Side-chain recognition between a minibinder and a PqqD family protein

A leucine stood out on the surface of the target, a PqqD family protein from Lachnospiraceae. Its nonpolar side chain projected from a strand in charged surroundings, with an arginine just before it and a run of acidic residues just after.

The target sequence was: MAVINNSKYIMLLRGNKGKGRGKEKMKKTEGYVVRRLEDEYLVLPSGRRTEEVNEVISLSETAGFIYMHAECAENVDELAQLVAEEYEIESAEVLEDVRNVVLILQKKGILL

The starting binder, 84 residues long, was: QFKFEPGKEKTDEEIKELVDYLFEGILELVRRRASKAKKMSPEEMEERVRETLYEILKNLNGQLSLTQAFRLLGKVLKILVRKQ

The predicted pose of the binder on its target:
Amino acid sequence: MAVINNSKYIMLLRGNKGKGRGKEKMKKTEGYVVRRLEDEYLVLPSGRRTEEVNEVISLSETAGFIYMHAECAENVDELAQLVAEEYEIESAEVLEDVRNVVLILQKKGILL
Amino acid sequence: QFKFEPGKEKTDEEIKELVDYLFEGILELVRRRASKAKKMSPEEMEERVRETLYEILKNLNGQLSLTQAFRLLGKVLKILVRKQ
């Protein structure tokens, strides 16, 4: 599962046991808009955010799905279930990948 | 002389001028990367990137900064070349 296009490496938080993190509702950062291009998603600053952020982020198809549906879930475990249903695989098989994507989106500042 | 006012809505013509400006600003990079497309000529790839960039900027009413617009061009180019 590709995590983020244009990332040199997937930079995961070291020593992070998921203390409290996988149990909280996620929220998308305000001031971004999403545009699909091919099977990828561009996350672009809008409004006031254009004065604060110069980065243009691209997400793989799966990372884009996670980002767009993050607020539909009460926690990361539930978000992994949504991913599992969308792609017709077991949620246990994707949970760690979903956790890692959420962490990366939070590190990029587009997910809270 | 090209005039750019970030944050302001732009006409279709102003957006076309912006696209031209962005391409000319990094023309050598655009040409080099477009030549890596497998299924179309470099000229066809450049035109597709230009059209795609125009559509995205139009949907945003041209309200990006120049830095954001150049980064957008780079992302569009990379994605489209990779997918061809």

The binder's second and third helices met around that leucine, Leu37. The second also lay against the target's Arg35, while the third ran from the target's Thr50, Asn54 and Val56 to its acidic stretch, Glu38, Asp39 and Glu40. Every structure and binding outcome here came from computation, and none from experiment. Each trial introduced one or more mutations into the baseline, the best binder up to that point.

The first trial, L72A, shortened a third-helix leucine that only grazed the target's Leu42, Leu44 and Val56. Computed binding went down sharply, and the variant could not be placed reliably on the target. Despite its light contacts, Leu72 probably filled space over this hydrophobic patch or supported the binder's own fold.

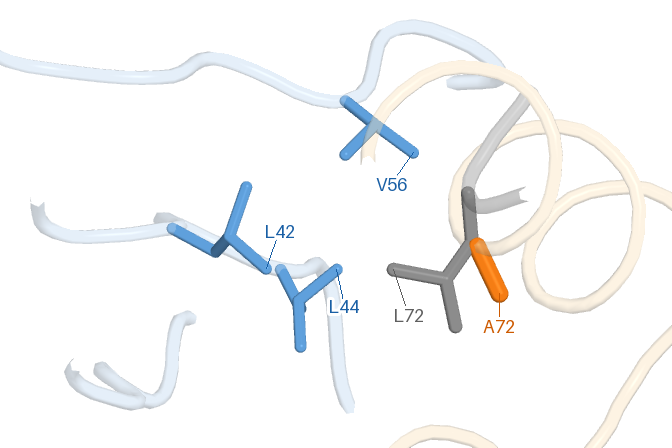
L72A is laid onto the baseline's pose, with the old side chain in gray, the new one in orange and the target's Leu42, Leu44 and Val56 in blue. The close-ups each come from a single predicted structure, whose polar contacts are dashed; the description keeps to bonds found in a majority of the models.

In the second helix, N59E replaced an asparagine that scarcely reached the target's Arg35. The mutation was predicted to stabilize the complex and entered the baseline. Glu59 lay against Arg35 and formed a salt bridge with it, a charge pairing that probably explained the gain. Elsewhere, binder Ser65 gained a hydrogen bond to target Asn54, and binder Gln68 left target Pro45.

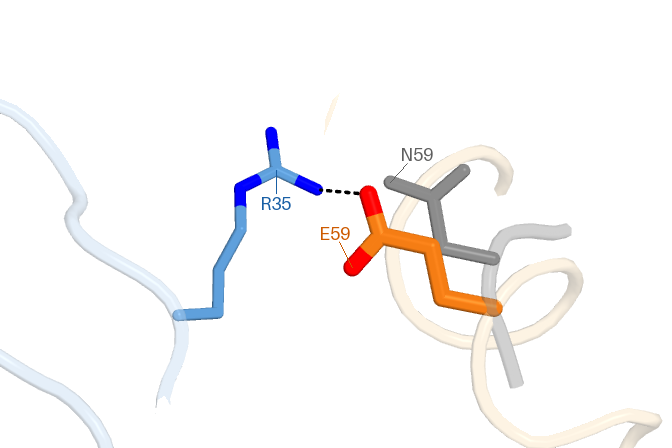
N59E is shown beside the target's Arg35.

L72F+K75G changed two third-helix residues that rested on the target's Val56, with Lys75 also hydrogen-bonded to the target's Ser58. The pair was far inferior by the score and gave no dependable model of the complex. The ring may have crowded the interface, or glycine may have loosened the helix while removing the lysine's contacts. The trial could not separate these effects.

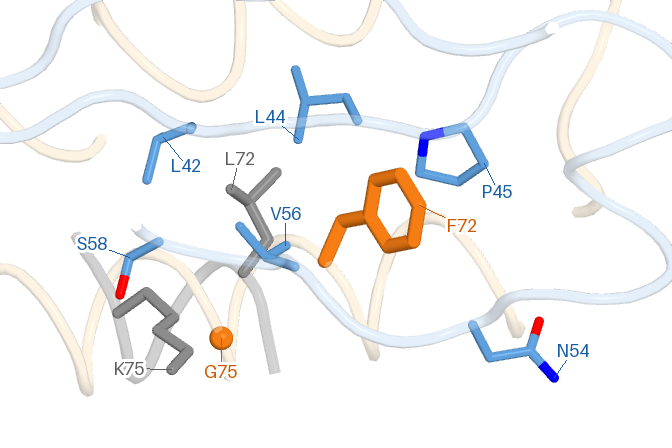
L72F+K75G is shown with target residues including Leu42, Leu44, Val56 and Ser58.

I79V removed one carbon from a third-helix isoleucine that touched the target's Leu37, Glu38 and Glu40. It was predicted to destabilize the complex greatly, and the binder's position became uncertain. Valine keeps the branching of isoleucine but has less reach, which suggested that this site needed to be filled closely.

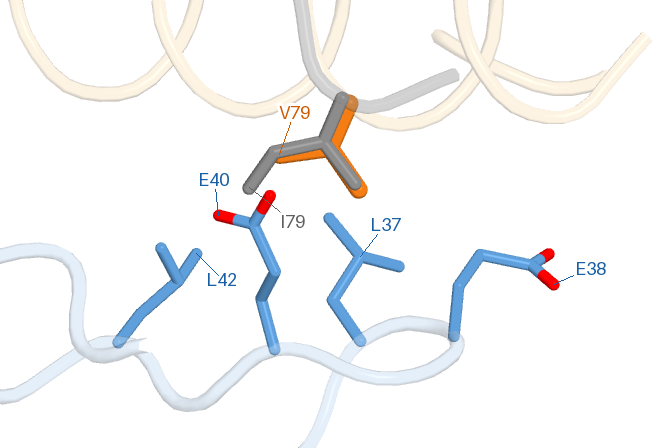
I79V is shown with the target's Leu37, Glu38, Glu40 and Leu42.

The neighboring binder leucine, which lay against the target's Leu37 and Glu38, was changed in L80R. Computed binding dropped steeply, with no trustworthy bound arrangement. Although arginine could in principle pair with Glu38, placing a charge against the nonpolar Leu37 probably cost more than any such pairing returned.

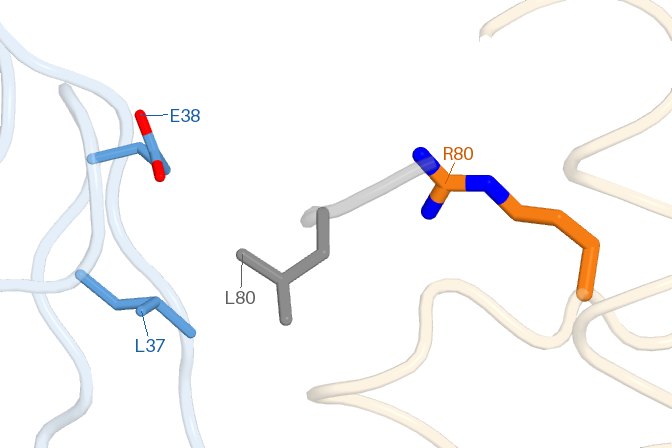
L80R is laid onto the baseline's pose beside the target's Leu37 and Glu38.

V76W put tryptophan in place of a third-helix valine that also touched the target's Leu37. By the score this variant was much inferior, and its placement was unresolved. The large indole ring probably could not fit where the helix approached the target's strand.

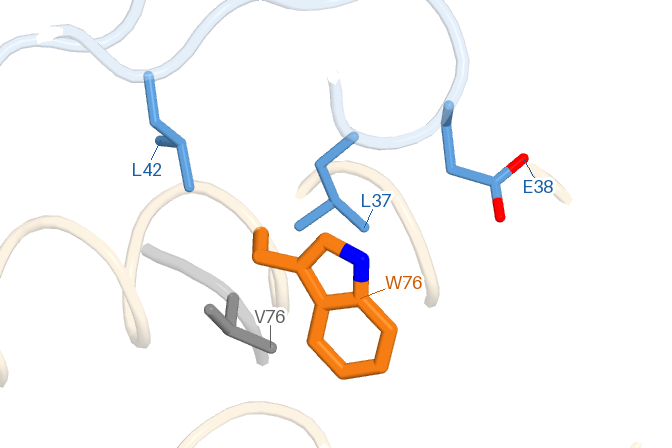
V76W is laid onto the baseline's pose near the target's Leu37, Glu38 and Leu42.

R71Q exchanged a third-helix arginine that rested on the target's Val56 and hydrogen-bonded to the backbone of its Asn54. Computed binding went up, and the mutation was carried forward. Gln71 kept both interactions and added a hydrogen bond to the Val56 backbone. An amide can both donate and accept hydrogen bonds, which likely suited this exposed main chain. Nearby packing also grew, including binder Lys75 against target Leu42, although binder Ser65 and Thr67 lost touch with Asn54.

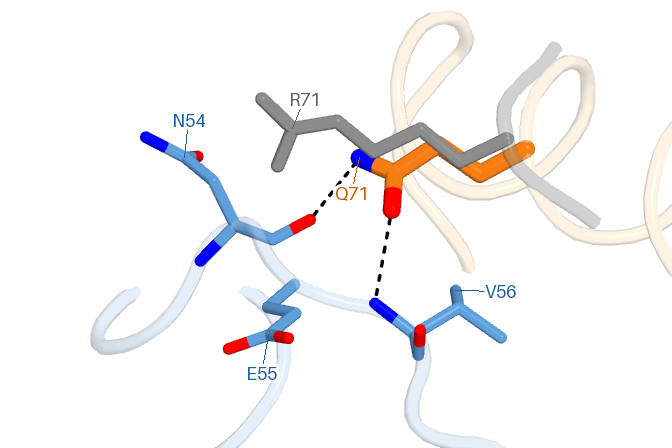
R71Q is shown with the target's Asn54, Glu55 and Val56.

I79L substituted an isomer for the isoleucine lying among the target's Leu37, Glu38 and Glu40. The change was predicted to destabilize the complex severely. Leu79 still reached Leu37 and Glu40 but missed Glu38, and binder Leu80 came away from Leu37. A new salt bridge from binder Arg82 to target Asp39 did not compensate. Together with I79V, this implied that both size and shape mattered here.

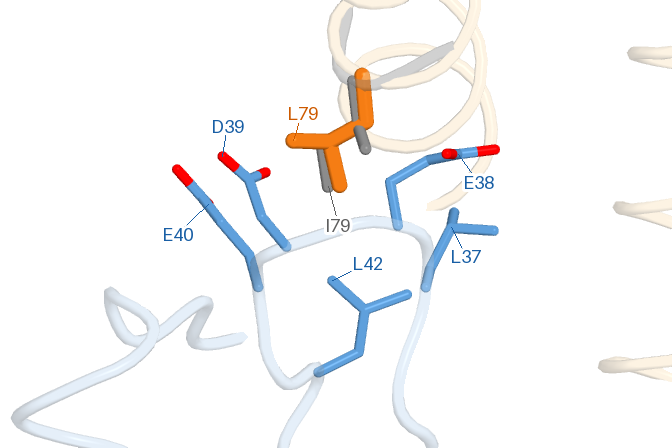
I79L is shown with the target's Leu37, Glu38, Asp39, Glu40 and Leu42.

L64T+Q68H altered a loop leucine that touched the target's Pro45 and a third-helix glutamine that hydrogen-bonded to the target's backbone at Thr50 and Val53. Computed binding fell a long way, and no reliable complex emerged. Threonine offers less nonpolar surface, and histidine may not reproduce the glutamine's bonding geometry, so either mutation could have been responsible.

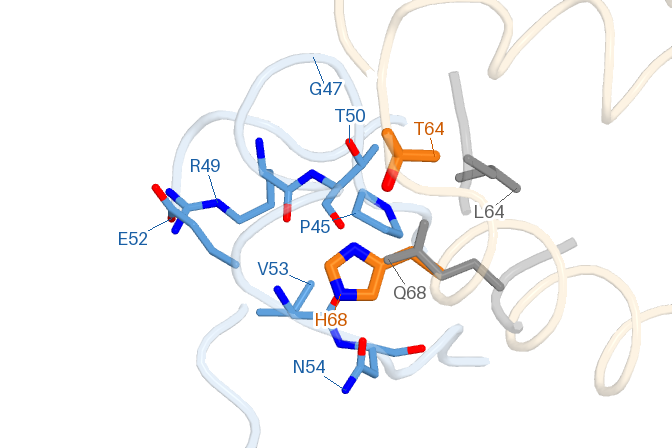
L64T+Q68H is laid onto the baseline's pose near target residues including Pro45, Thr50 and Val53.

Near the end of the third helix, K83N replaced a lysine that touched the target's Glu38 and formed a salt bridge with its Asp39. The variant was superior by the score and became the baseline. Asn83 stayed against Glu38 and hydrogen-bonded to Asp39, while binder Arg82 took up a salt bridge with Asp39. The shorter, neutral residue may have left that carboxylate more available to the arginine.

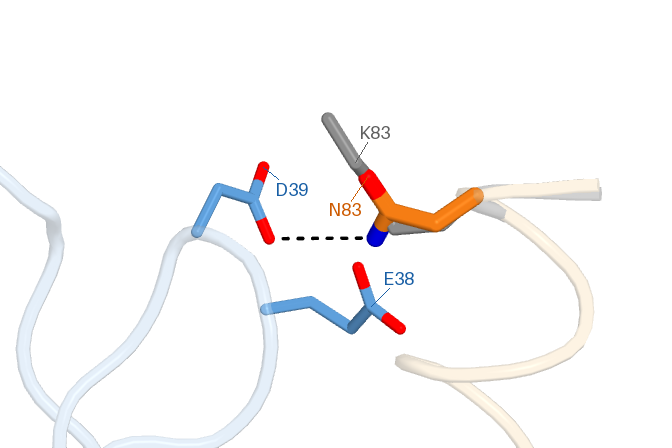
K83N is shown beside the target's Glu38 and Asp39.

I56Y introduced a ring where a second-helix isoleucine lay against the target's Arg35. Computed binding was essentially unchanged, so the baseline kept isoleucine. Tyr56 touched Arg35 and also reached the target's Leu42. There appeared to be room for a larger residue, but the added contact brought no clear benefit.

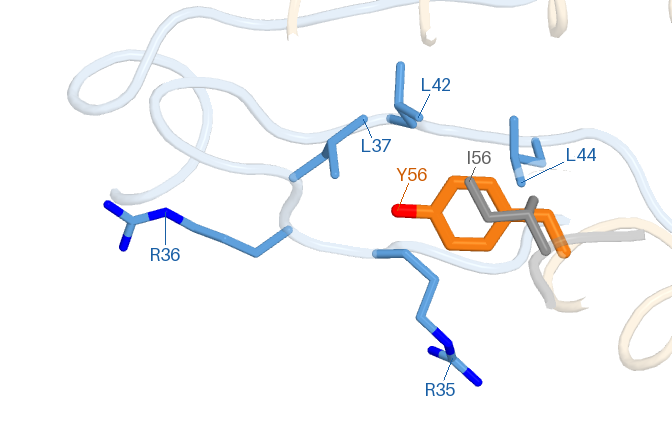
I56Y is shown with target residues including Arg35, Leu37 and Leu42.

R82F replaced the third-helix arginine that formed salt bridges with the target's Asp39 and Glu40. It was predicted to destabilize the complex strongly. Phe82 made no lasting contact with the target, and packing shifted elsewhere, with both gains and losses. The likeliest cause was the removal of a positive charge facing the acidic stretch.

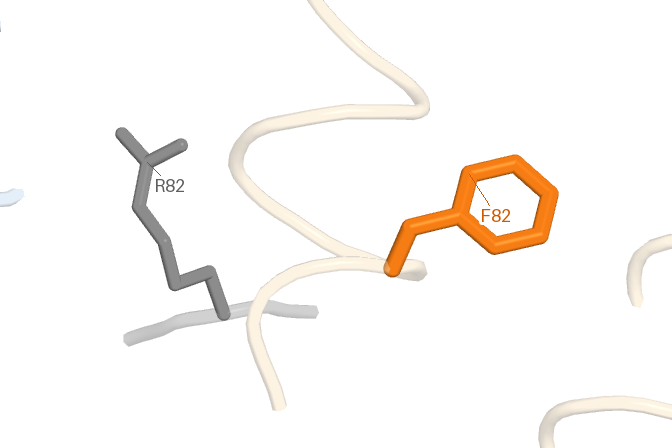
R82F is shown with the baseline laid onto the variant's pose and no target residue near enough to draw.

L77V shortened a third-helix leucine that had no persistent contact with the target. The variant was level with the baseline by the score and was not kept. Val77 likewise stayed clear of the target, which probably explained the tolerance.

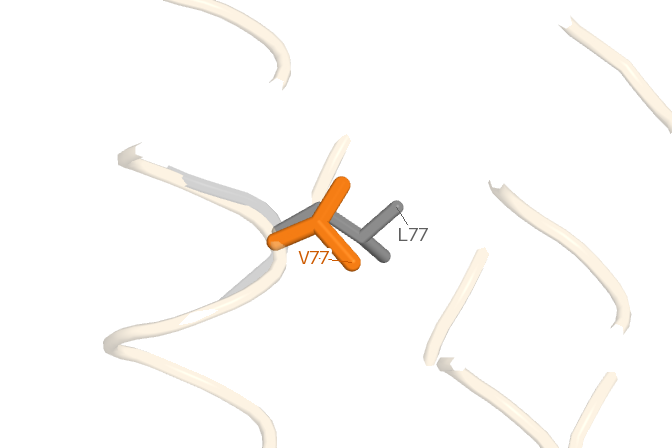
L77V is shown with no target residue close enough to draw.

L64V changed the binder's loop leucine that rested on the target's Pro45. Computed binding went down. Val64 had no steady hold on the target, and binder Gln68 lost its contact with target Val56. Leucine's length seemed necessary to reach the proline, a shortfall that threonine may have shared in the earlier pair.

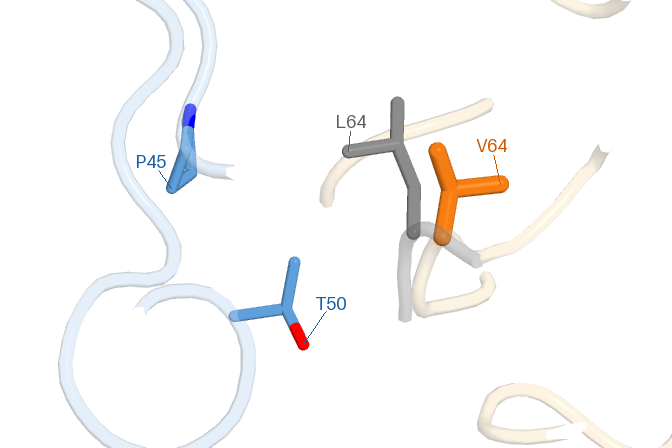
L64V is shown with the target's Pro45 and Thr50.

Q71W+N83K replaced the glutamine bonded to the target's backbone at Asn54 and Val56, along with the asparagine bonded to the target's Asp39. This combination was far inferior by the score. Trp71 lay against the target's Glu55 and Val56 without the backbone hydrogen bonds, and Lys83 regained its salt bridge to Asp39. Lysine had already proved the poorer choice at 83, and the lost hydrogen bonds at 71 probably added to the cost.

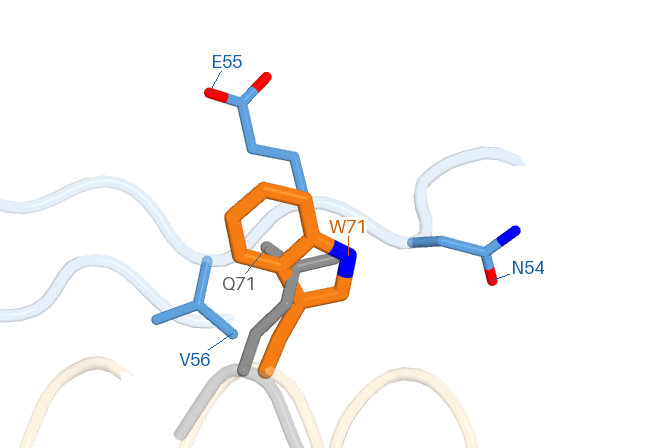
Q71W is shown with the target's Asn54, Glu55 and Val56.

L60N+T67N changed a second-helix leucine touching the target's Val33 and Leu44, and a third-helix threonine that by then had no regular target contact. Together the mutations were predicted to stabilize the complex, and both joined the baseline. Asn60 kept the Val33 contact and hydrogen-bonded to the target's Ser46 and Pro45 backbone, while Asn67 bonded to the target's Asn54. Binder Gly7 and Gln63 also gained hydrogen bonds, to target Thr50 and Gly47 respectively. This wider polar network probably outweighed some lost packing, but neither mutation could be credited alone.

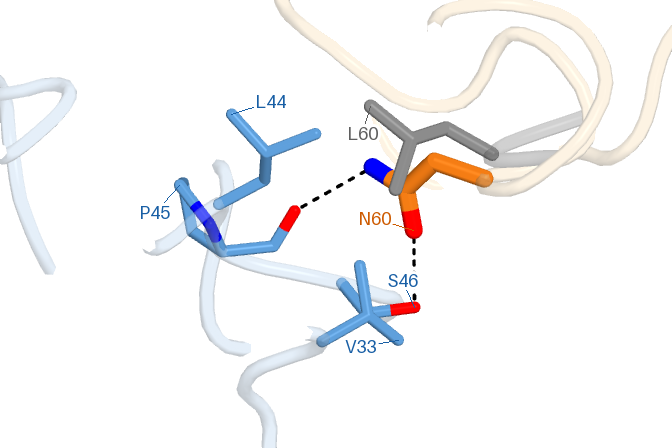
L60N is shown with the target's Val33, Leu44, Pro45 and Ser46.

E55Y replaced a glutamate in the binder's second helix that formed a salt bridge with the target's Arg35. Computed binding declined. Tyr55 found no stable partner on the target, suggesting that the acid had been useful even with binder Glu59 paired to the same arginine.

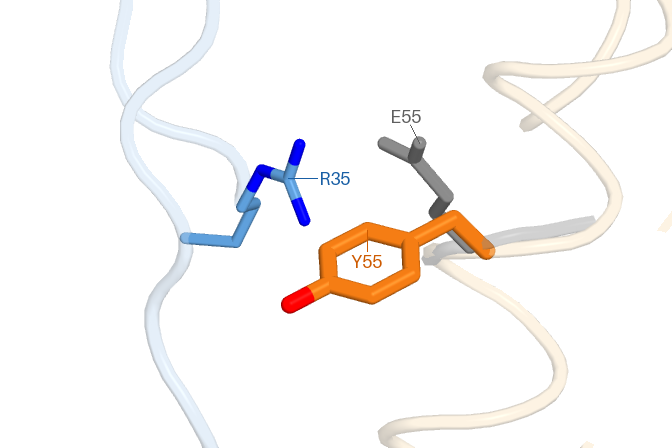
E55Y is shown beside the target's Arg35.

P6Q+Q68L altered a loop proline that brushed the target's Thr50 and Glu51, and the glutamine bonded to the target's backbone at Thr50 and Val53. The result was inferior by the score. Gln6 remained as peripheral as the proline, while Leu68 touched the target's Pro45 and the stretch from Val53 to Val56 but could form no side-chain hydrogen bonds. Binder Gly7, Asn60 and Gln63 lost hydrogen bonds too. Broader packing apparently did not replace the polar network, though an effect of P6Q could not be excluded.

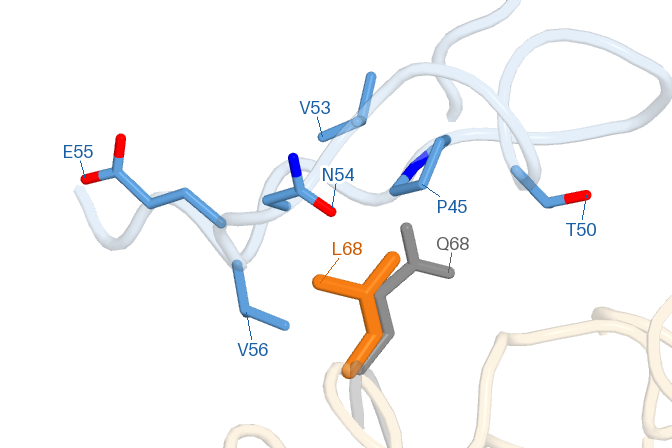
Q68L is shown with target residues including Pro45, Thr50, Val53 and Val56.

N83S shortened the asparagine that touched the target's Glu38 and hydrogen-bonded to its Asp39. Computed binding held about steady, and asparagine stayed in the baseline. Ser83 kept the Glu38 contact without the hydrogen bond, and binder Pro6 settled against target Glu51. Asparagine's advantage over lysine may therefore have owed more to being small and neutral than to that bond.

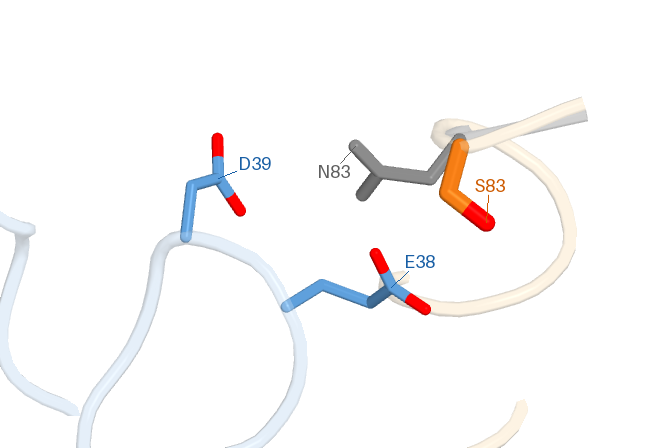
N83S is shown beside the target's Glu38 and Asp39.

The best design overall carried N59E+L60N+T67N+R71Q+K83N. It was far superior to the starting binder by the score, and its interface was predicted with confidence.

Its sequence was: QFKFEPGKEKTDEEIKELVDYLFEGILELVRRRASKAKKMSPEEMEERVRETLYEILKENNGQLSLNQAFQLLGKVLKILVRNQ

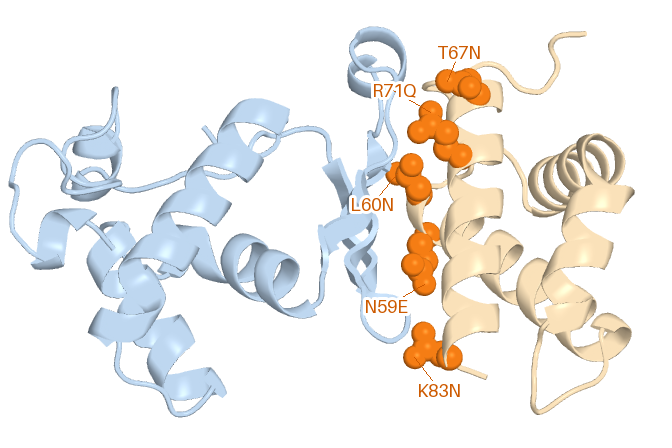
The whole final complex is shown with the target in pale blue, the binder in pale orange and the side chains that differ from the start as orange spheres.

Taken together, the predictions favored closely fitted aliphatic side chains around the target's Leu37, supplied by binder Val76, Ile79 and Leu80. Binder Leu72 mattered despite its sparse contacts, and Leu64 provided the reach to the target's Pro45. Around this core they favored complementary charges, with binder Glu55 and Glu59 facing target Arg35, and binder Arg82 facing target Asp39 and Glu40 beside a small, neutral polar residue at binder position 83.

Along the target's stretch from Pro45 to Val56, the predictions favored amides able to hydrogen-bond to exposed backbone and polar side chains. In the binder these were Gln68 and Gln71, together with Asn60 and Asn67, which were tested only as a pair. Binder Lys75 also engaged this region, although its contribution was never isolated, while positions 56 and 77 tolerated the substitutions tried.

For predicted binding, the changes to avoid in the binder were a bulky ring at 76, a positive charge at 80, even a small change of shape at 79, and shorter side chains at 64 or 72. Variants that traded salt bridges or backbone hydrogen bonds for aromatic or nonpolar side chains were also disfavored, even when the new residue touched more of the target.